A binder at this site has to cover an oily helical surface while also satisfying the charged side chains around it. The target is a DUF317 domain-containing protein from Catenulisporales, possibly just one domain of it, and the binder is a nanobody. Nothing here was measured: all structures and effects on binding are a model's predictions.

Target sequence: MNTPSNTKSDHQPYIELVRLALQLKDIHPGATVPSLGGLRAAAITVLPPDADFEDAWHPTFADASRVELRWNEEDGWTLAAFPQDLSNGPTIWRRGFGVLLTPEEVATWLDLLLTMPSASASRDDGPYRSHQQTDRAFEADLAVYSR

Starting nanobody: QVQLQESGGGLVQAGGSLRLSCAASGRISSFPIVGWYRQAPGKEREFVATIILEVNTKYADSVKGRFTISRDNAKNTVYLQMNSLKPEDTAVYYCAAVDRARRRFTFDDPELYQYWGQGTQVTVSS

Folding the sequences together gives this model.
């Protein structure tokens, strides 16, 4: 009877399914950076397409030094584009509509955003939850991806 | 092979309303952009409305304020609610979808839509 009341599900199976969904859209995920601290999070480098698709990415992303797809358990999904001149911070797009979008929904959003960022306006409708509070429904939903 | 099917067209008096539906044989959620175009006899196909993901909508000036596009991924359907109809709205209405945006485009460019329905006739009488 010593199980902590706030035992948390592993998010890495969910993140891996998102990586697979990106690959199905011919979006090339690079390195995945693991969580830091108590907040479950991930960051996936997004690699540019081959040169013969020079119009596939909008210049915001094509000319960026790095493009990074991010997730955390409070805010959900975001995309960051880092300019070549790093004196400014990255430009951020927020997906919106929750923290556990399906892998297909995430990949569909990213595919659109990379070619037409104005069509996928950033949505500031979060945060959706706090990692410091017990959330049994979230843990159950996240655990589905571990099966 | 994806197929789009429109429904809900018909004859209506000016000032009336119709709701068009567009259903996909696959999952409509796979299409980030779904739109409506229309074509009157002797005219080129013209943009009416588009919905991008869940809620981002754009309209032709001629229908703004009268038409509303919406998407229900759970019902696998995109709708065009047409209110305050005018005889000038008489046309065949087409649903269209973009699977993948492989290049930059404007959302009202019909050449970027990869799938098209067969169309549904809307006739608005005086």
């Amino acid at each position: 009877m010593n199980t902590p009341s706030n035992t948390k599900s592993d998010h890495q199976p969910y993140i891996e399914l998102v990586r697979l969904a990106l690959q199905l859209k011919d979006i090339h995920p690079g390195a995945t950076v693991p969580s830091l601290g108590g907040l479950r999070a991930a960051a996936i480098t997004v690699l540019p397409p081959d040169a013969d698709f020079e119009d596939a990415w909008h210049p915001t992303f094509a000319d960026a030094s790095r493009v990074e797809l991010r997730w955390n358990e409070e805010d959900g999904w975001t995309l960051a584009a880092f300019p070549q001149d790093l004196s400014n911070g990255p430009t951020i797009w927020r997906r919106g509509f929750g923290v556990l979008l399906t892998p297909e929904e995430v990949a569909t959003w990213l595919d659109l955003l990379l070619t037409m960022p104005s069509a996928s306006a950033s949505r500031d409708d979060g945060p959706y939850r706090s990692h410091q509070q017990t959330d049994r429904a979230f843990e159950a939903d996240l655990a589905v991806y571990s099966r | 092979q994806v197929q789009l099917q429109e429904s809900g067209g018909g004859l209506v008096q000016a000032g009336g309303s119709l709701r068009l539906s567009c259903a996909a044989s696959g999952r409509i959620s796979s299409f980030p952009i779904v739109g409506w175009y229309r074509q009157a006899p002797g005219k080129e196909r013209e943009f009416v409305a588009t919905i991008i993901l869940e809620v981002n909508t754009k309209y032709a000036d001629s229908v703004k304020g009268r038409f509303t596009i919406s998407r229900d991924n759970a019902k696998n359907t995109v709708y065009l609610q047409m209110n305050s109809l005018k005889p000038e709205d008489t046309a065949v209405y087409y649903c269209a979808a973009v699977d993948r945006a492989r290049r930059r485009f404007t959302f009202d460019d019909p050449e970027l839509y990869q799938y098209w329905g067969q169309g549904t006739q809307v006739t608005v009488s005086s």

Numbering runs sequentially along each chain, without an antibody scheme. At the start, the binder's P32 and I33 in CDR1 and L53 in CDR2 gather around target L112, while F105 and F107 in CDR3 lie against target M116. Among the charges, binder R27 pairs with target E104, binder E54 with target R95, and binder R100 with target D26 and D111. Each round edits the working design, the best one so far.

Round 1 makes T106G in CDR3, and this form of the binder is predicted to grip the target more tightly. Neither threonine nor glycine holds a steady target contact, but other residues shift. Binder I52 and R103 now meet target L112 and T115, respectively, while the binder gives up links from R100 to target D26, A101 to target T115 and F105 to target M116. Glycine may let the loop settle differently. The edit is kept.

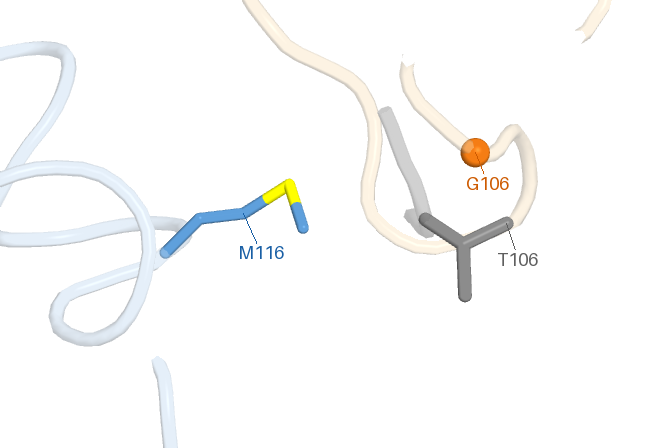
T106G is shown with target M116, with the old side chain in gray, the new residue in orange and the target in blue. Each close-up shows one of several predicted models, with close polar atoms joined by dashes; the text follows the consensus of the predictions, so the two can differ.

Round 2 combines S30K/A101S/R103Y/F107Y, and carrying these, the binder improves on the working design in modelled binding. In CDR3, S101 trades alanine's contact with target M116 for a hydrogen bond to T115, and Y103 leaves target T115 to rest against H58 and P59, plausible partners for an aromatic ring. K30 loses serine's hydrogen bond to target E104, and Y107 only grazes target M116. The gains at 101 and 103 may outweigh these losses, though this round cannot separate them. All four edits go forward.

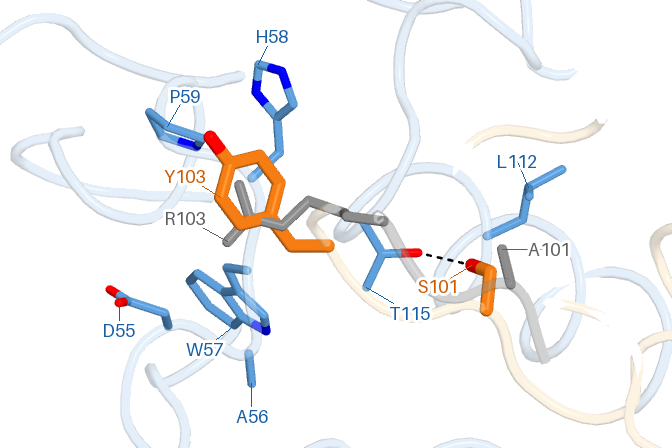
R103Y and A101S are shown with target D55 through P59, L112 and T115.

Round 3 tries D99I in CDR3, and the variant loses predicted affinity. Aspartate only brushes target K25, and isoleucine only brushes target K25 and D111, so the contacts explain little. Removing a negative charge near a lysine may carry a cost. D99 stays in the working design.

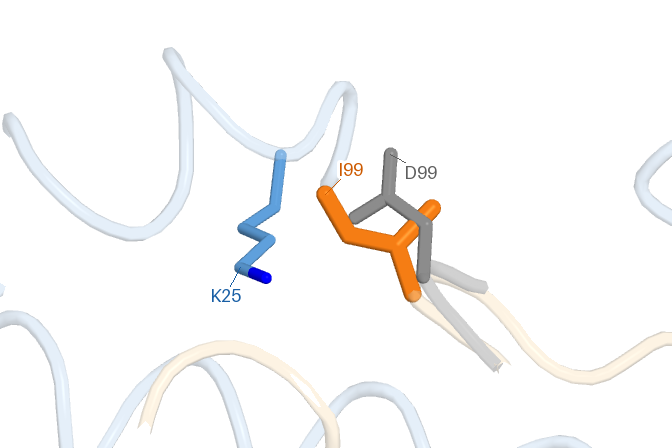
D99I is shown beside target K25.

Round 4 makes L53V/R100N/R102L, a form expected to hold the target far less tightly. The model cannot place it reliably, so we can reason only from the old contacts. L53 lies against target W109 and L112, while R100 pairs with target D26 and D111 and hydrogen-bonds to the backbone of K25. R102 scarcely reaches target T115. Valine shortens a hydrophobic contact, and asparagine lacks arginine's reach and charge; either could matter. The set is dropped.

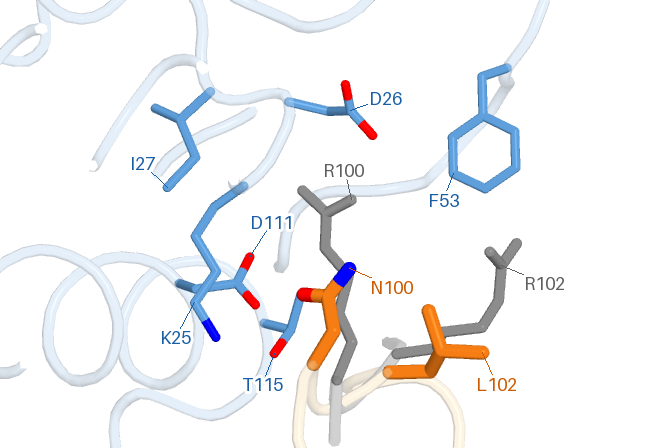
R100N and R102L are laid onto the earlier design's pose near target K25, D26, D111 and T115.

Round 5 introduces S101T/Y103R/Y107F, with which the binder's computed binding is impaired. T101 keeps the hydrogen bond to target T115 and adds contacts with D111, L112 and M116. R103 retains target P59 but loses H58, and position 107 remains marginal. Elsewhere, binder I33 comes away from target M116. Extra contacts at one residue need not improve the whole interface, and none of these edits is kept.

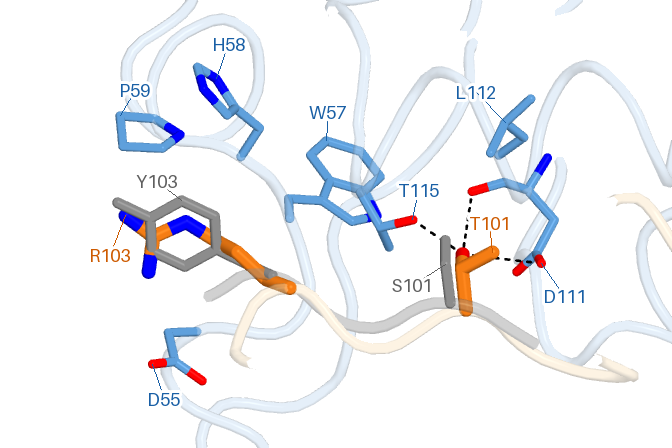
Y103R and S101T are shown with target H58, P59, D111, L112 and T115.

Round 6 tests S29T/N56P, and the variant suffers a large loss of predicted affinity. No dependable bound arrangement emerges. In the working design, S29 only skims target E104, whereas N56 in CDR2 hydrogen-bonds to the backbone of target A119. Proline has no hydrogen-bond donor and constrains the loop, making it the likelier cause, although the edits are not tested apart. Both are discarded.

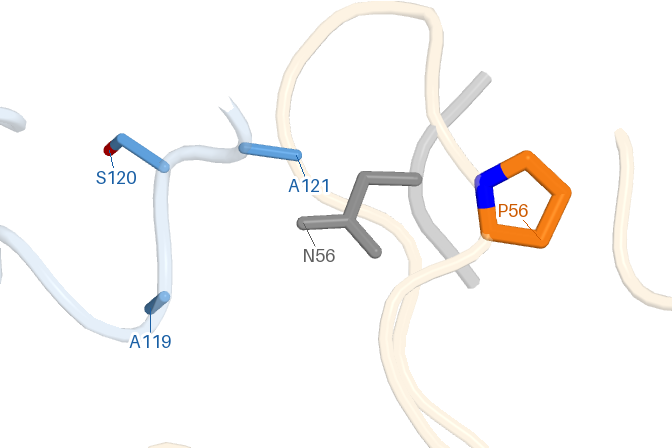
N56P is shown with target A119, S120 and A121.

Round 7 makes Y103H, and this form is modelled to grip much less tightly. Histidine leaves target H58 and P59, instead hydrogen-bonding to the backbone of target A56 and touching T115. Binder R102 gains a salt bridge to target D55, but binder R100 loses its hold on target D111 and the K25 backbone. The smaller, more polar ring appears to rearrange CDR3 at R100's expense. Tyrosine stays.

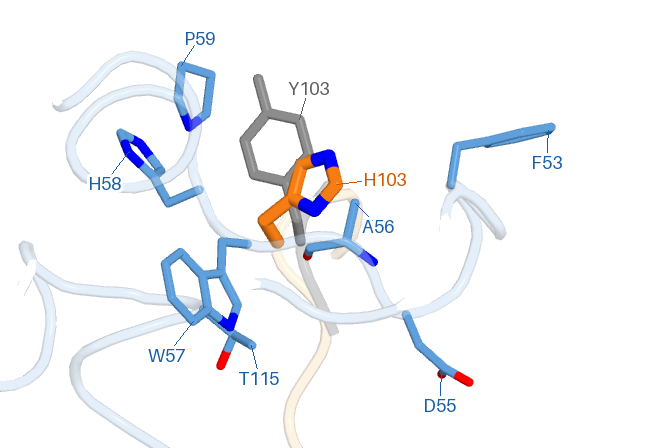
Y103H is shown with target D55, A56, H58, P59 and T115.

Round 8 brings K30S/S101A/F105Y/D108S, and the binder carrying them falls below the working design in predicted binding. A101 touches target M116 but has no hydroxyl for the hydrogen bond to T115, and binder I33 loses its contact with target M116. Positions 30 and 105 touch the target only lightly before and after, and 108 has no steady contact. The missing hydroxyl is a reasonable, unproven explanation. The working design is unchanged.

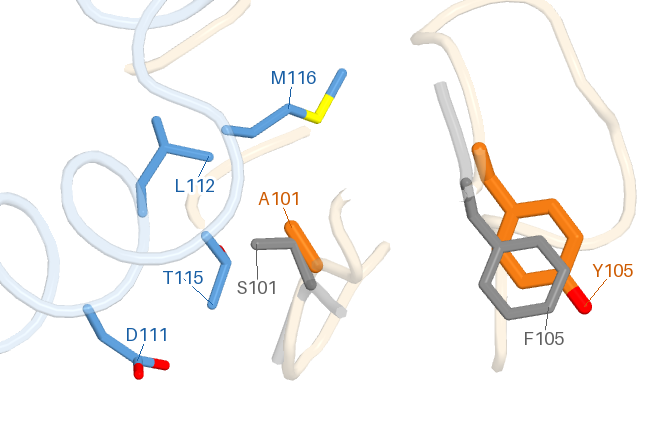
S101A and F105Y are shown with target D111, L112, T115 and M116.

Round 9 tries I33L/L53F/E54W/N56Y, and the variant's computed affinity drops sharply. Its position on the target is uncertain. Three aromatic rings enter CDR2, replacing the leucine against target W109 and L112, the glutamate paired with target R95, and the asparagine bonded to target A119. Crowding and lost polar partners could both contribute, as could the reshaped side chain at 33. Nothing is carried forward.

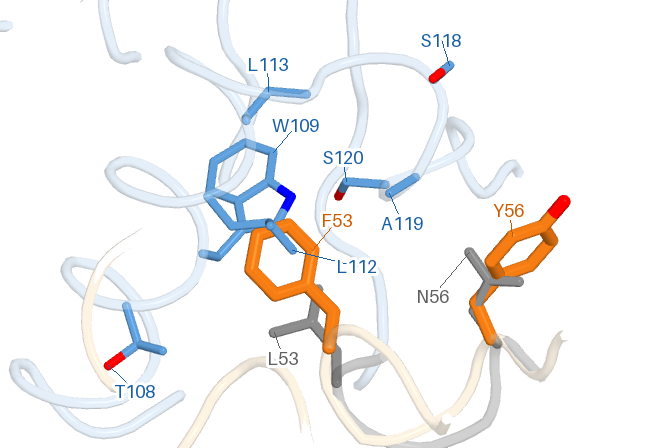
L53F and N56Y are overlaid on the earlier design's pose beside target W109, L112 and A119.

Round 10 makes I52V/E54V/R100Y, a form predicted to bind far more loosely. The model again finds no trustworthy placement. I52 had rested on target A119, and binder E54 and R100 had supplied salt bridges to target R95, D26 and D111. Neutral replacements cannot make those pairs, which suggests that hydrophobic surface is a poor substitute for matched charge here. The edits are set aside.

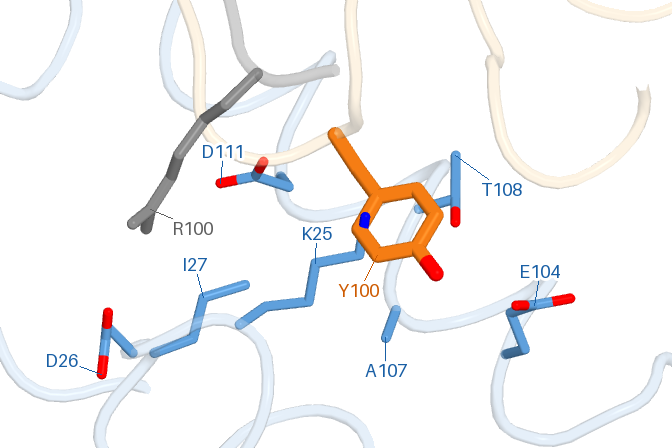
R100Y is laid onto the earlier design's pose among target K25, D26, T108 and D111.

Round 11 introduces S29D/P32E/N56R/F105R, leaving the binder severely impaired in modelled binding. Without a reliable complex, the reasons are inferred from the working design. P32E puts a charge where proline lies on target T108 and L112, S29D brings an acid near target E104, and N56R replaces a short backbone-binding amide with a long cation. F105 had little contact to lose. All four are rejected.

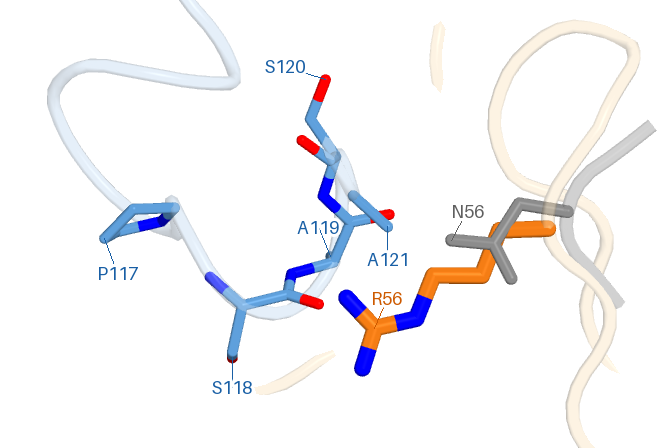
N56R is superimposed on the earlier design's pose beside target P117 through A121.

Round 12 tests I28L/F105Y, and the variant gains predicted affinity. Position 28 in CDR1 has no steady target contact with either side chain, and position 105 still only grazes target M116. Elsewhere, binder S29 gains hydrogen bonds to target E104 and T108, and binder I52 regains target L112. The benefit may be indirect, through loop shape, and cannot be assigned to either edit. Both join the working design.

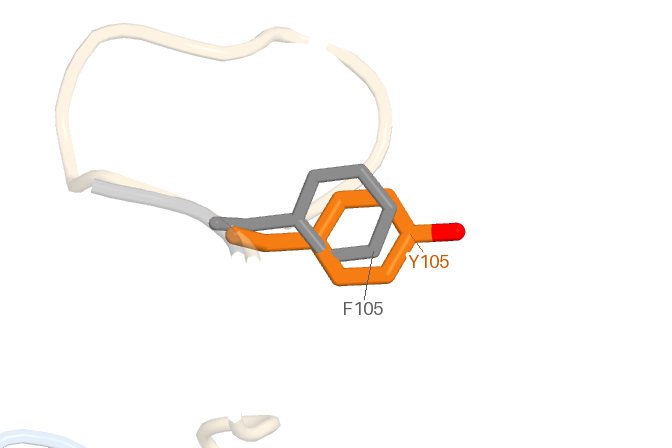
F105Y is shown with no target residue near enough to draw.

Round 13 makes I33F/V98A/D99I, and this form is expected to grip more tightly. F33 covers target L112 and M116 as isoleucine did, but offers a broader hydrophobic face. Position 98 makes no steady target contact. D99, which by now forms a salt bridge with target K25, gives way to an isoleucine that keeps only the backbone hydrogen bond. Binder S101 gains contact with target D111, and binder R102 pairs with target D55. Since D99I alone was unfavorable in round 3, its companions may compensate for it, or the changed surroundings may suit it. All three are kept.

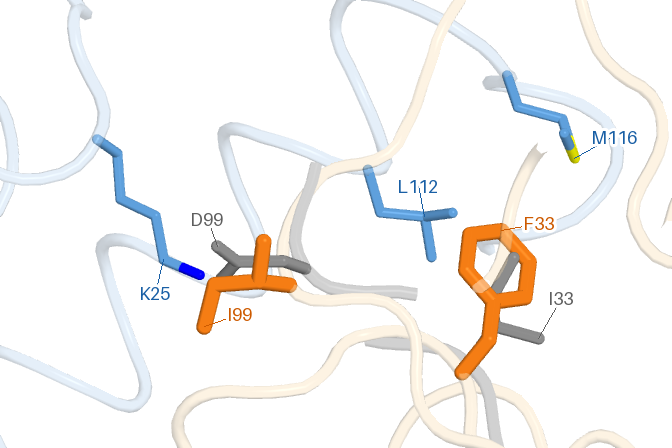
I33F and D99I are shown with target K25, L112 and M116.

Round 14 tries Y105W, and carrying it, the binder is impaired in predicted binding. Both rings make only glancing contact with target M116, so the contacts do not explain the difference. Y105 remains.

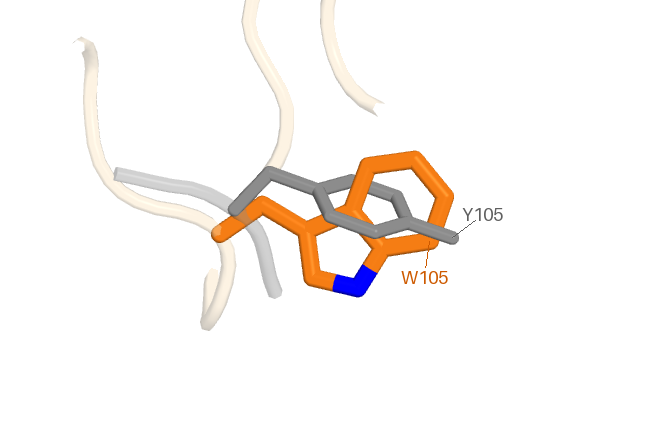
Y105W is shown without target residues, none being close enough to draw.

Round 15 combines K30S/I99V/Y103R/D108S, and the variant loses computed affinity. S30 adds a hydrogen bond to target E104, V99 preserves the backbone bond to target K25, and 108 still has no steady partner. Y103 had spread across target A56, H58 and P59, whereas arginine meets only P59. Binder R100 also loses a salt bridge it has acquired with target D55. The set is not kept.

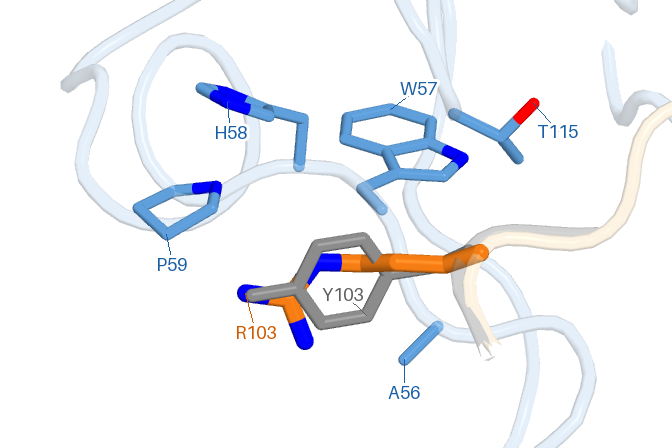
Y103R is shown with target A56, W57, H58, P59 and T115.

Round 16 makes K30S/Y103R, a form modelled to grip less tightly. S30 again bonds to target E104, but binder S29 loses its own bond to that residue, and R103 again reaches only target P59. The edits at 99 and 108 are therefore not needed for a loss. The working design stands.

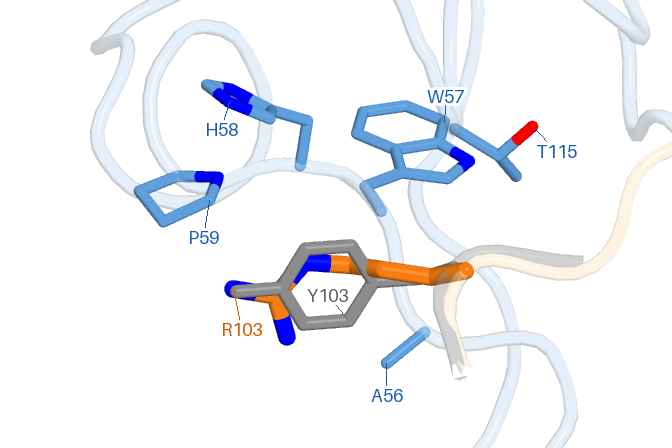
Y103R is shown near target A56 through P59 and T115.

Round 17 tests Y103R alone, and the binder's predicted binding is impaired. Contacts with target A56 and H58 disappear, along with the bridge from binder R100 to target D55. This isolates a preference for tyrosine, probably because its broad ring covers the patch better than a flexible, charged chain can. Y103 is retained.

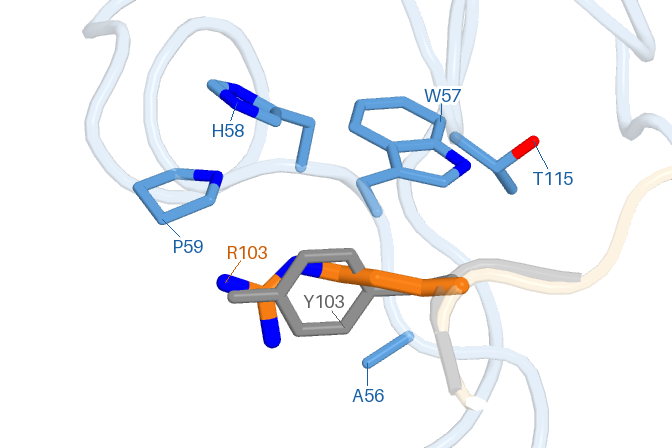
Y103R is shown alongside target A56, H58 and P59.

Round 18 introduces S29L/K30S/V55S/Y103R, and the variant loses a great deal of predicted affinity. Besides the familiar shrinking of contact at 103, L29 exchanges a hydrogen bond to target E104 for contact with E105, and S55 loses valine's contact with target F97. A hydrocarbon now faces acids, and a hydroxyl replaces an aromatic ring's nonpolar partner; either mismatch may deepen the loss. These edits are dropped.

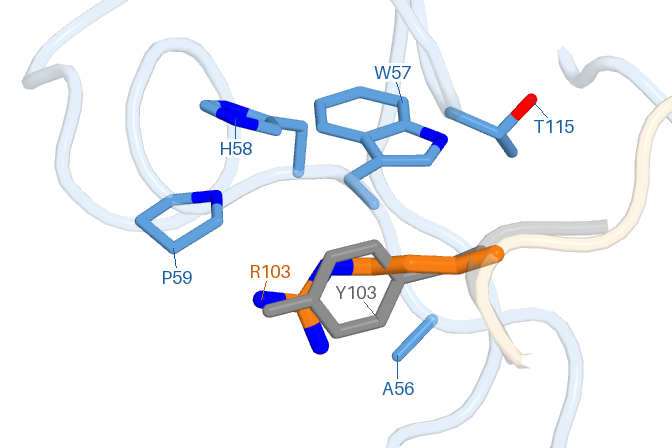
Y103R is shown with the target's A56 to P59 segment and T115.

The best design overall comes from round 13 and is predicted to bind far better than the start, with a confidently modelled interface. It carries I28L/S30K/I33F/V98A/D99I/A101S/R103Y/F105Y/T106G/F107Y.

Final nanobody: QVQLQESGGGLVQAGGSLRLSCAASGRLSKFPFVGWYRQAPGKEREFVATIILEVNTKYADSVKGRFTISRDNAKNTVYLQMNSLKPEDTAVYYCAAAIRSRYRYGYDDPELYQYWGQGTQVTVSS

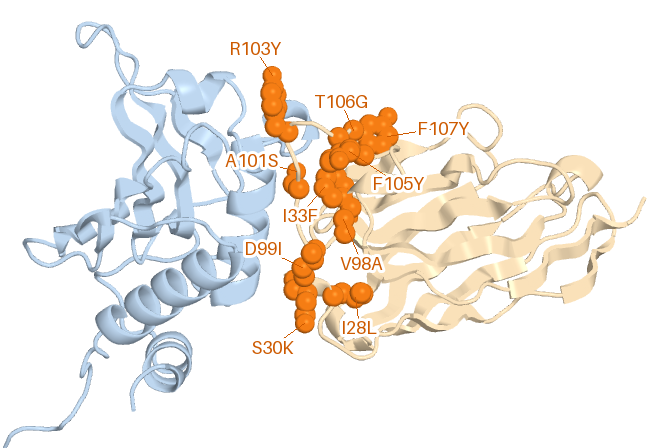
The whole final complex has the target in pale blue and the binder in pale orange, with side chains that differ from the start as orange spheres.

The predictions favor a hydrophobic center, with binder P32, F33, I52 and L53 surrounding target L112, and binder V55 against target F97. Around it they favor matched charges: binder R100 with target D26, D55 and D111, binder R27 with target E104, and binder E54 with target R95, while binder R102 and R104 reach the target's D55 and E54. Small polar side chains at binder 29, 56 and 101 supply hydrogen bonds to target E104, A119 and T115, respectively. Most of these assignments rest on modelled contacts or grouped edits. Single edits give firmer support to tyrosine at 103, over target A56, H58 and P59, and to glycine at 106.

The predictions disfavor arginine or histidine at binder 103 and tryptophan at 105. They also weigh heavily against combinations that remove R100, replace N56, crowd CDR2 with aromatic rings or put polar groups at the hydrophobic contacts.